# Mutating a minibinder against BCL2 like 15

The binder covered a largely helical surface of BCL2 like 15 from Accipitrinae: one exposed helix, the loop following it, and a neighbouring loop with its flanking helices. The 63-residue binder met this surface with two helices and an N-terminal loop.

Target sequence: MATFEEQTACVVKALFSDLLSEDESECRSLETDSGEPMQLAGDPPTRFDPVVVASRLRQMGDQCNMDFERVSSEALAQVLKGKMEKFGAAVDSLSRSWSDQNPEMVYERVFLSVSVKLLMYVAKKVPAMVHPNQLIKVINGNFRVRNYIEACGGWENLDN

Starting binder sequence: SNDDYYNYSKEQLKIALRVTRDIIIELRRAERISSGGRRKMIQEELILFQDVFDELIERLKNQ

This is the structural model for those sequences.
């Protein structure tokens, strides 16, 4: 069965596929049956649909907050310098700061929103240097986020 | 230190420089039409990306 990390990969790839479709060219109801084995095998996929989960993540990023511009510039600067691990640390530090200043904001949700929003911003500016694996690694490397999602009942139950 | 950067190839450095330059150009245009706090924020971003550009230039020269 799919592990949490495998599900994360499916969700993030769906998110990136959606971004590429906004550039409106390459996703022509194509055969995404390439190398991704998470399709229709096994149980009916009524509970885990990476496209639906990616949509929820995108919505979380859109609803995050308004003073995001300076943070996104710092994260983009780190990516441009090739400091991917510092990108993850910057997201973590920012997420802690925002959740500390805003008690109604849960760190794990802020981390997800910030990660998604920053990577979407970076992907729009520098698509040649951004890959889904970067966000997959950032999310899978954060045990607090994993535990939070598992406590919700898995990716498919996030924000239900 | 140098270990803080992944070892970009020459091609990767050129791509990063091109993107950084384009960001700086966009920010300069936004600066011209902005005022008050927004303009100050853009000026801080310009400083940030100029530092990135200068750093990448130095790395390219040392390749």
């Amino acid at each position: 069965m799919a592990t949490f990390e495998e599900q994360t990969a499916c969700v993030v790839k769906a998110l990136f596929s959606d971004l590429l479709s906004e550039d409106e060219s390459e996703c022509r109801s194509l055969e995404t049956d390439s190398g991704e084995p998470m399709q229709l095998a096994g149980d009916p996929p009524t509970r885990f649909d990476p496209v639906v989960v990616a949509s929820r993540l995108r919505q979380m990023g859109d609803q995050c907050n308004m003073d995001f511009e300076r943070v996104s510039s710092e994260a983009l600067a780190q990516v441009l310098k090739g400091k991917m691990e510092k990108f993850g640390a910057a997201v973590d530090s920012l997420s802690r700061s925002w959740s500390d200043q805003n008690p109604e904001m849960v760190y794990e949700r802020v981390f997800l929103s910030v990660s998604v929003k920053l990577l979407m911003y970076v992907a729009k500016k520098v698509p040649a240097m951004v890959h889904p694996n970067q966000l997959i690694k950032v999310i899978n490397g954060n045990f607090r986020v994993r535990n939070y999602i598992e406590a919700c009942g898995g990716w498919e139950n996030l924000d239900n | 230190s140098n270990d803080d950067y992944y070892n970009y190839s020459k091609e990767q450095l050129k791509i990063a420089l091109r993107v950084t330059r384009d960001i700086i150009i966009e920010l300069r245009r936004a600066e011209r039409i902005s005022s008050g706090g927004r303009r100050k924020m853009i000026q801080e971003e310009l400083i940030l990306f100029q530092d990135v550009f200068d750093e990448l230039i130095e790395r390219l020269k040392n390749q």

All structures and binding outcomes here were computed, not measured. Each mutant was compared with the template, the best design up to that point. Mutations were always in the binder.

## Glutamate in place of Gln12

In terms of predicted binding, glutamate was neither a gain nor a loss. Gln12, in the first helix, had grazed target Met129, and glutamate also brushed Ala128. Elsewhere, the binder lost Met41's packing on target Glu69 and Glu55's salt bridge to target Lys81. The template was kept.

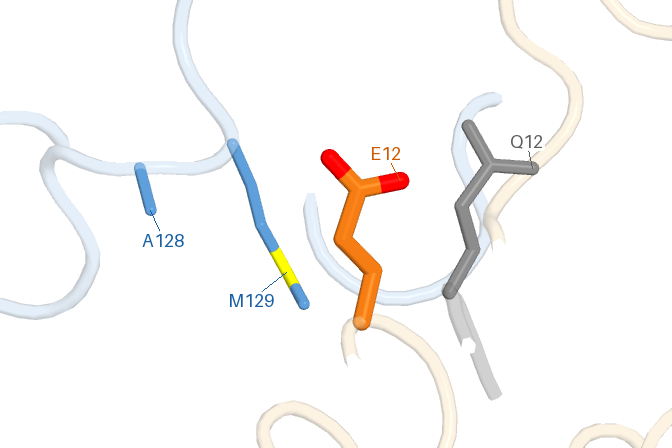
Glutamate (orange, new) in place of Gln12 (gray, old), with target Ala128 and Met129 (blue). Here and below, any dashes link polar atoms that lie close in one sampled model; a bond that most other predictions lack is treated as absent in the text.

## Aspartate in place of Glu45

Aspartate left predicted binding essentially unchanged. Glu45, in the second helix, had packed against and hydrogen-bonded to target Ser73 while lying near the like-charged Glu69. The shorter acid kept the bond, avoided Glu69 and formed a salt bridge with target Arg70, but gave up the packing. These effects may have cancelled, and Glu45 stayed.

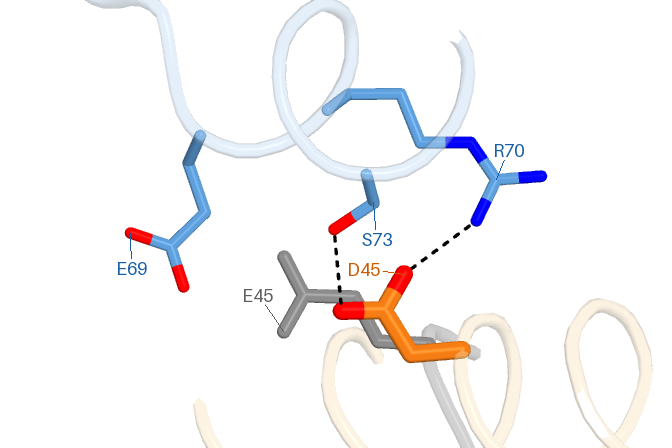
Aspartate in place of Glu45, with target Glu69, Arg70 and Ser73.

## Glutamate in place of Asp4

Modelled binding remained comparable with glutamate here. Asp4, in the N-terminal loop, had only skimmed target Lys83, and its replacement made no lasting contact. Little seemed to be at stake, and the template stood.

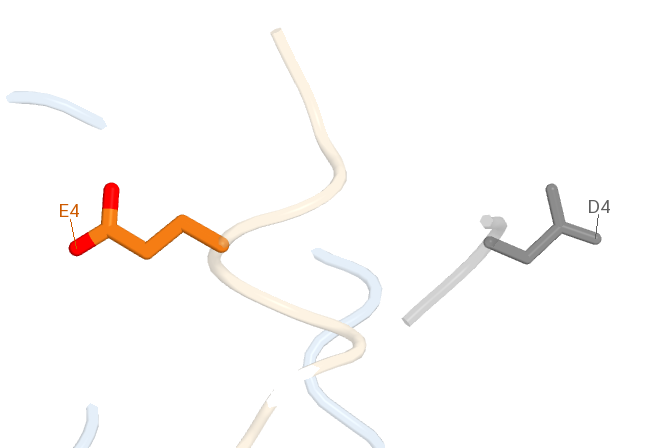
Glutamate in place of Asp4, with the old binder overlaid on the new pose.

## Serine in place of Tyr6, arginine in place of Tyr8, methionine in place of Phe49

The main point about this trio was that it greatly weakened the predicted interaction. Tyr6 had rested on target Gly82 and Met84. Tyr8 had hydrogen-bonded to the backbone of target Val79, Leu80 and Gly82 and packed against Met129. Phe49, in the second helix, had covered target Ser73, Leu76, Ala77 and Leu80.

The rejected mutant could not be placed reliably on the target. Removing so much aromatic surface was a plausible cause, though no single mutation could be blamed.

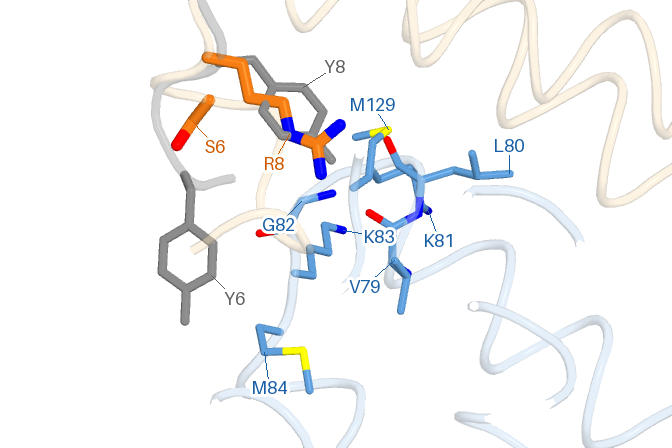
Arginine in place of Tyr8 and serine in place of Tyr6, overlaid on the earlier pose, with target Val79 through Met84 and Met129.

## Aspartate in place of Tyr5, methionine in place of Tyr8, asparagine in place of Met41

These mutations neither helped nor hurt predicted binding. Asp5 lay against target Lys83 as tyrosine had, although near the like-charged Glu85. Met8 lost the backbone hydrogen bonds but still packed on target Lys81, Gly82 and Met129, so a flexible hydrophobic chain apparently sufficed in this setting. Asn41 let go of target Glu69, and binder Ile15 of Met129. None was adopted.

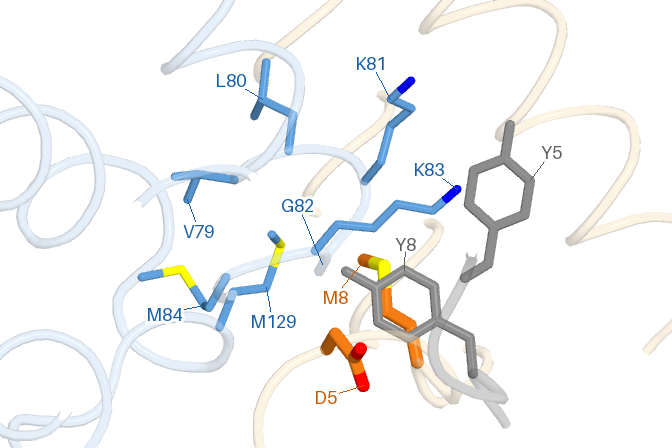
Methionine in place of Tyr8 and aspartate in place of Tyr5, with target Val79 through Met84 and Met129.

## Serine in place of Tyr8, phenylalanine in place of Ala16, aspartate in place of Glu55

With these changes, the binder's predicted hold became far looser. No dependable pose emerged, so any explanation was tentative. Serine was probably too small to replace Tyr8's packing, phenylalanine might have crowded target Leu80 and Met129, which Ala16 had grazed, and aspartate shortened a side chain that had paired with target Lys81. The mutant was discarded.

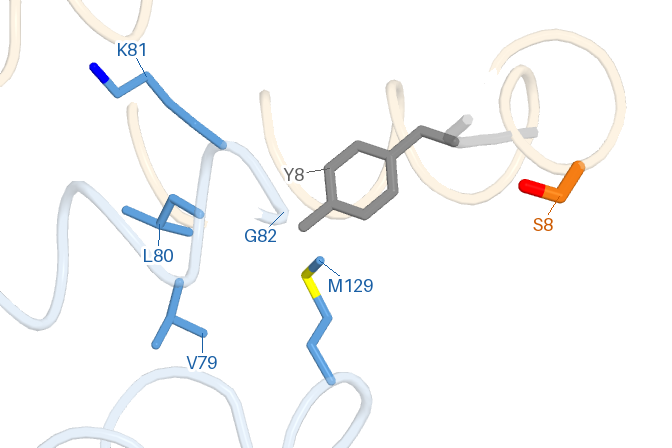
Serine in place of Tyr8, overlaid on the earlier pose, with target Val79 through Gly82 and Met129.

## Alanine in place of Lys10, glutamate in place of Gln12, glycine in place of Ala16

For predicted binding, this first-helix combination was an improvement. Position 10 had no stable target contact before or after. Glu12 brushed target Ala128, Met129 and now His131, while Gly16, like alanine, grazed Leu80 and Met129.

The clearer changes lay elsewhere. Binder Tyr8 left target Leu80 and Lys81 and hydrogen-bonded to the Met129 backbone. Binder Asp51 gained a salt bridge to Lys81, and Val52 packed on Leu80. The binder may have settled differently, but credit could not be divided, and Glu12 alone had been neutral. This mutant became the template.

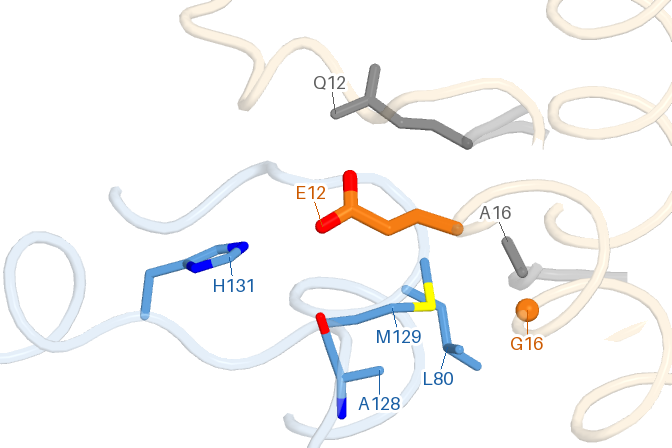
Glutamate in place of Gln12 and glycine in place of Ala16, with target Leu80, Ala128, Met129 and His131.

## Phenylalanine in place of Glu12

Phenylalanine sharply weakened predicted binding. The ring only grazed target Met129, abandoning glutamate's light contacts with Ala128 and His131, and binder Tyr8 lost its bond to the Met129 backbone. A bulky nonpolar group perhaps suited this edge poorly, although such modest contact changes did not fully explain the drop. Glu12 was retained.

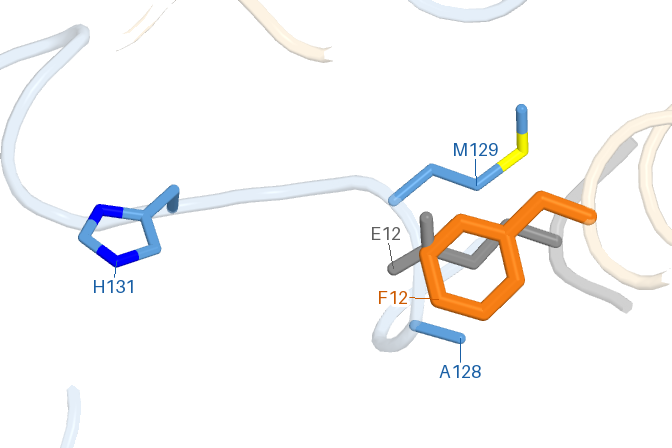
Phenylalanine in place of Glu12, with target Ala128, Met129 and His131.

## Phenylalanine in place of Tyr6, lysine in place of Glu12, valine in place of Ile23

Computed binding remained comparable after these mutations. Tyr6 had packed on target Gly82 and His131 and made a backbone hydrogen bond with Gly82, whereas Phe6 merely skimmed Gly82. Lys12 brushed target Ala128 and Met129, and the smaller Val23 loosened its contact with Leu76. Binder Val19 gained packing on Leu80, perhaps compensating.

Tyr8 again lost its bond to Met129, so that loss alone was unlikely to explain the previous result. The template stood.

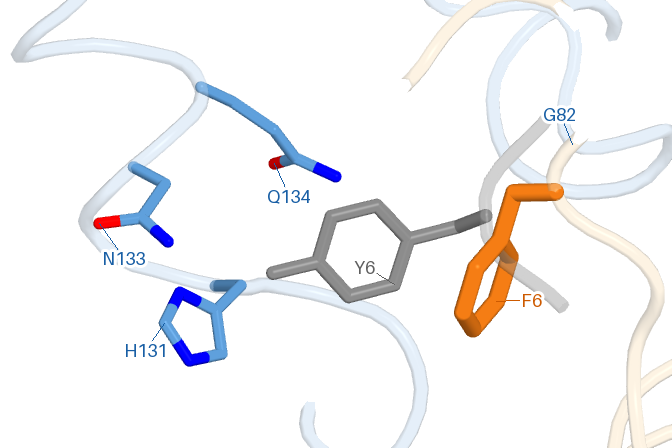
Phenylalanine in place of Tyr6, with target Gly82, His131, Asn133 and Gln134.

## Proline in place of Asn7

The notable thing about proline was that it strengthened the predicted interaction. Neither residue held a steady target contact, so direct contacts offered no explanation. Proline restricts backbone rotation and, lying between Tyr6 and Tyr8, may have steadied the loop presenting both rings. This mutant became the template.

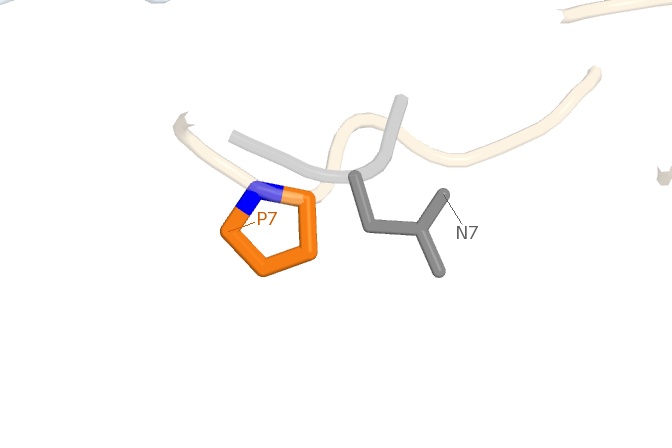
Proline in place of Asn7, with no target residue near enough to draw.

## Glutamine in place of Glu12, Glu45 and Arg59

The three glutamines hurt predicted binding. In the new template, Glu12 had hydrogen-bonded to target His131, but Gln12 bonded to the Ala128 backbone instead. Gln45 preserved the contacts with target Ser73, and Gln59 the bond to the Lys81 backbone. Binder Tyr6 lost its packing on His131, and Tyr8 a hydrogen bond to target Gln134. Disturbance around His131 was thus a likely cause, though no mutation was isolated. All were dropped.

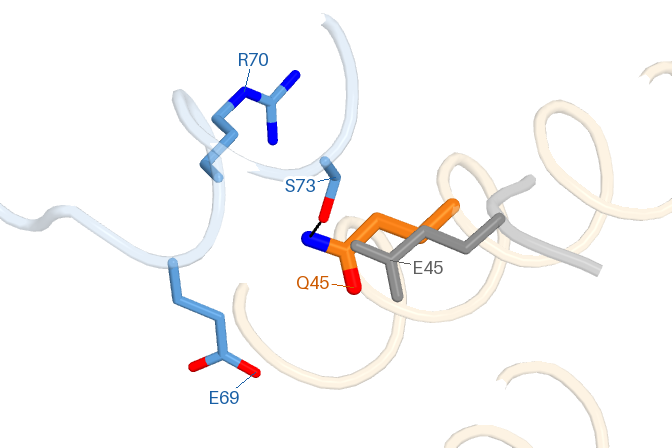
Glutamine in place of Glu45, with target Glu69, Arg70 and Ser73.

## Phenylalanine in place of Tyr8

Phenylalanine loosened the binder's predicted hold. The ring still packed on target Gly82 and Met129, but the hydrogen bonds to Gln134 and the Val79 and Met129 backbone vanished, as did binder Tyr6's packing on Gln134. Since only a hydroxyl had been removed, it evidently mattered in this template, even though methionine had been tolerated in an earlier combination. Tyr8 stayed.

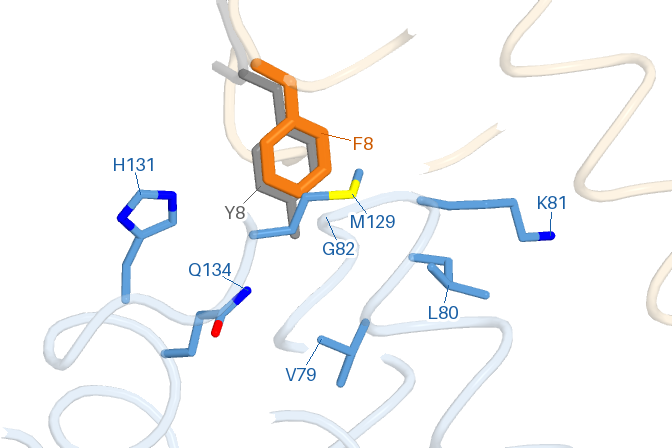
Phenylalanine in place of Tyr8, with target Val79 through Gly82, Met129, His131 and Gln134.

## Glutamine in place of Asp4 and Tyr6, phenylalanine in place of Tyr8

In predicted binding, this mutant was a large step backward. Gln4 removed a like-charge pairing with target Glu85, but Gln6 lost all of tyrosine's hold on Gly82, His131 and Gln134. Phe8 packed without hydrogen bonding. Binder Glu12 released His131, while Glu55 regained its salt bridge to Lys81. The drop exceeded that for Phe8 alone, plausibly because the ring at position 6 was also gone. The template was kept.

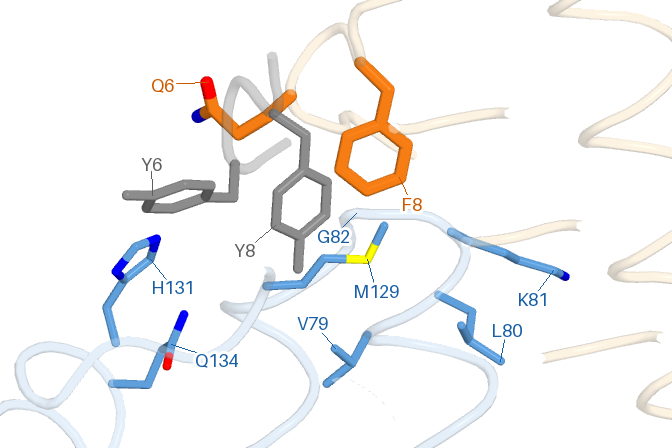
Phenylalanine in place of Tyr8 and glutamine in place of Tyr6, with target Val79 through Gly82, Met129, His131 and Gln134.

## Tyrosine in place of Asp4, aspartate in place of Glu45, isoleucine in place of Leu46

These mutations left predicted binding about where it was. Tyr4 traded proximity to target Glu85 for packing on Lys137. Asp45 again kept the hydrogen bond to target Ser73 without the packing, and position 46 made no stable contact either way. The new contact brought no evident net benefit, and nothing was carried forward.

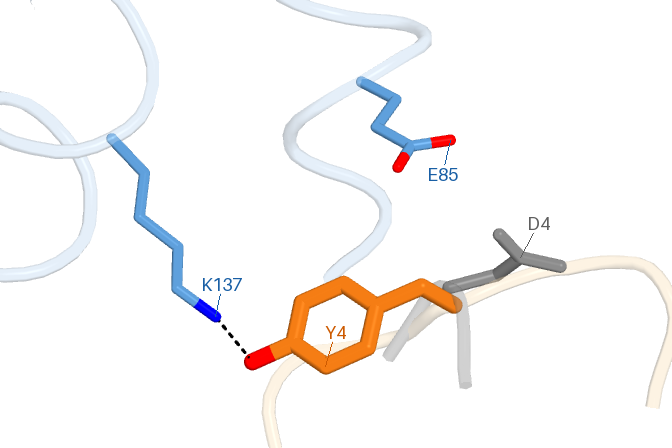
Tyrosine in place of Asp4, with target Glu85 and Lys137.

## Arginine in place of Tyr6, leucine in place of Tyr8 and Val52

Modelled binding deteriorated greatly after these mutations. Arg6 only grazed target Gly82 and His131, and Leu8 packed without tyrosine's hydrogen bonds. Leu52 covered target Ala77, Leu80 and Lys81 as valine had. The binder also lost Glu12's bond to His131, Ile15's packing on Ala128 and Asp51's salt bridge to Lys81. Replacing both loop tyrosines seemed the likeliest cause, and the mutant was rejected.

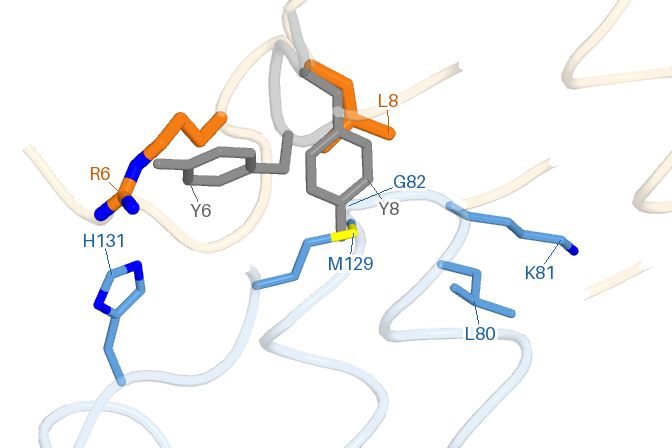
Leucine in place of Tyr8 and arginine in place of Tyr6, with the old binder overlaid on the new pose and target Leu80 through Gly82, Met129 and His131.

## Methionine in place of Leu48

The point about methionine was that it left the predicted interaction much the same. Leu48, in the second helix, had packed on target Ser73 and Ala77, and the longer chain also reached Glu74. Either hydrophobic residue apparently served, and leucine stayed.

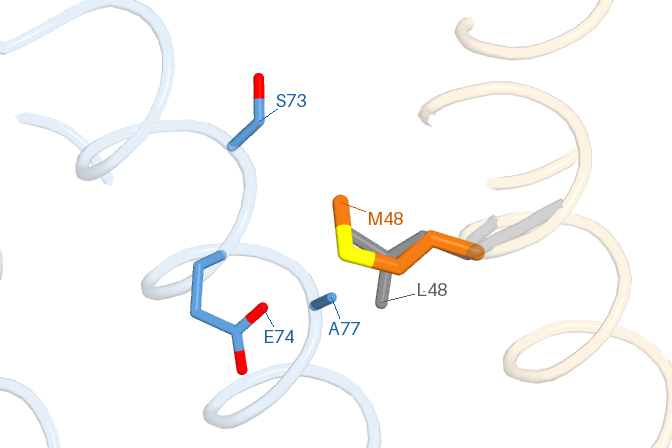
Methionine in place of Leu48, with target Ser73, Glu74 and Ala77.

## The final design and the target's preferences

The best design carried Pro7, Ala10, Glu12 and Gly16. Its interface was modelled with confidence, and its predicted binding was far better than the starting binder's.

Final binder sequence: SNDDYYPYSAEELKIGLRVTRDIIIELRRAERISSGGRRKMIQEELILFQDVFDELIERLKNQ

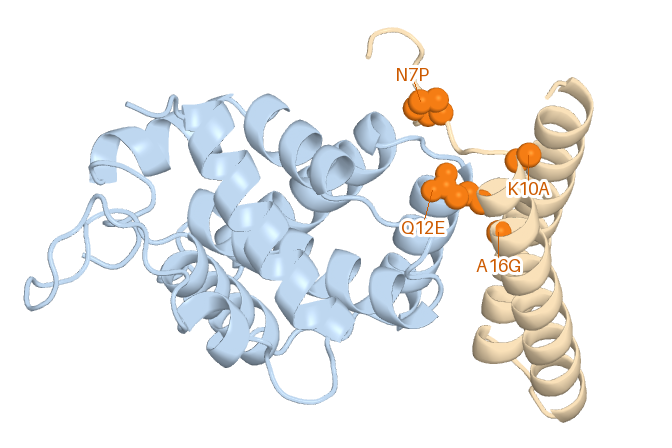
The final complex, with the target pale blue, the binder pale orange and the mutated side chains as orange spheres.

The predictions favored an aromatic residue at binder position 6 and tyrosine at 8, against target Gly82, Met129, His131 and Gln134, with proline between them. At 12 they favored a polar side chain, with glutamate reaching His131 in the final model.

Along the target helix, hydrophobic binder residues Ile23, Leu48, Phe49 and Val52 covered the patch around Leu76, Ala77 and Leu80, while Ile15 and Val19 met target Ala128 and Val126. Around these, binder Arg38 paired with Glu69, a hydrogen-bonding residue at 45 met Ser73, and Asp51 paired with Lys81. Most of these positions were never varied alone, so their roles rested on modelled contacts.

Binder positions 4, 45 and 48 tolerated conservative changes. The predictions argued against phenylalanine at 12, against removing Tyr8's hydroxyl from the final loop, and against combinations that replaced both Tyr6 and Tyr8.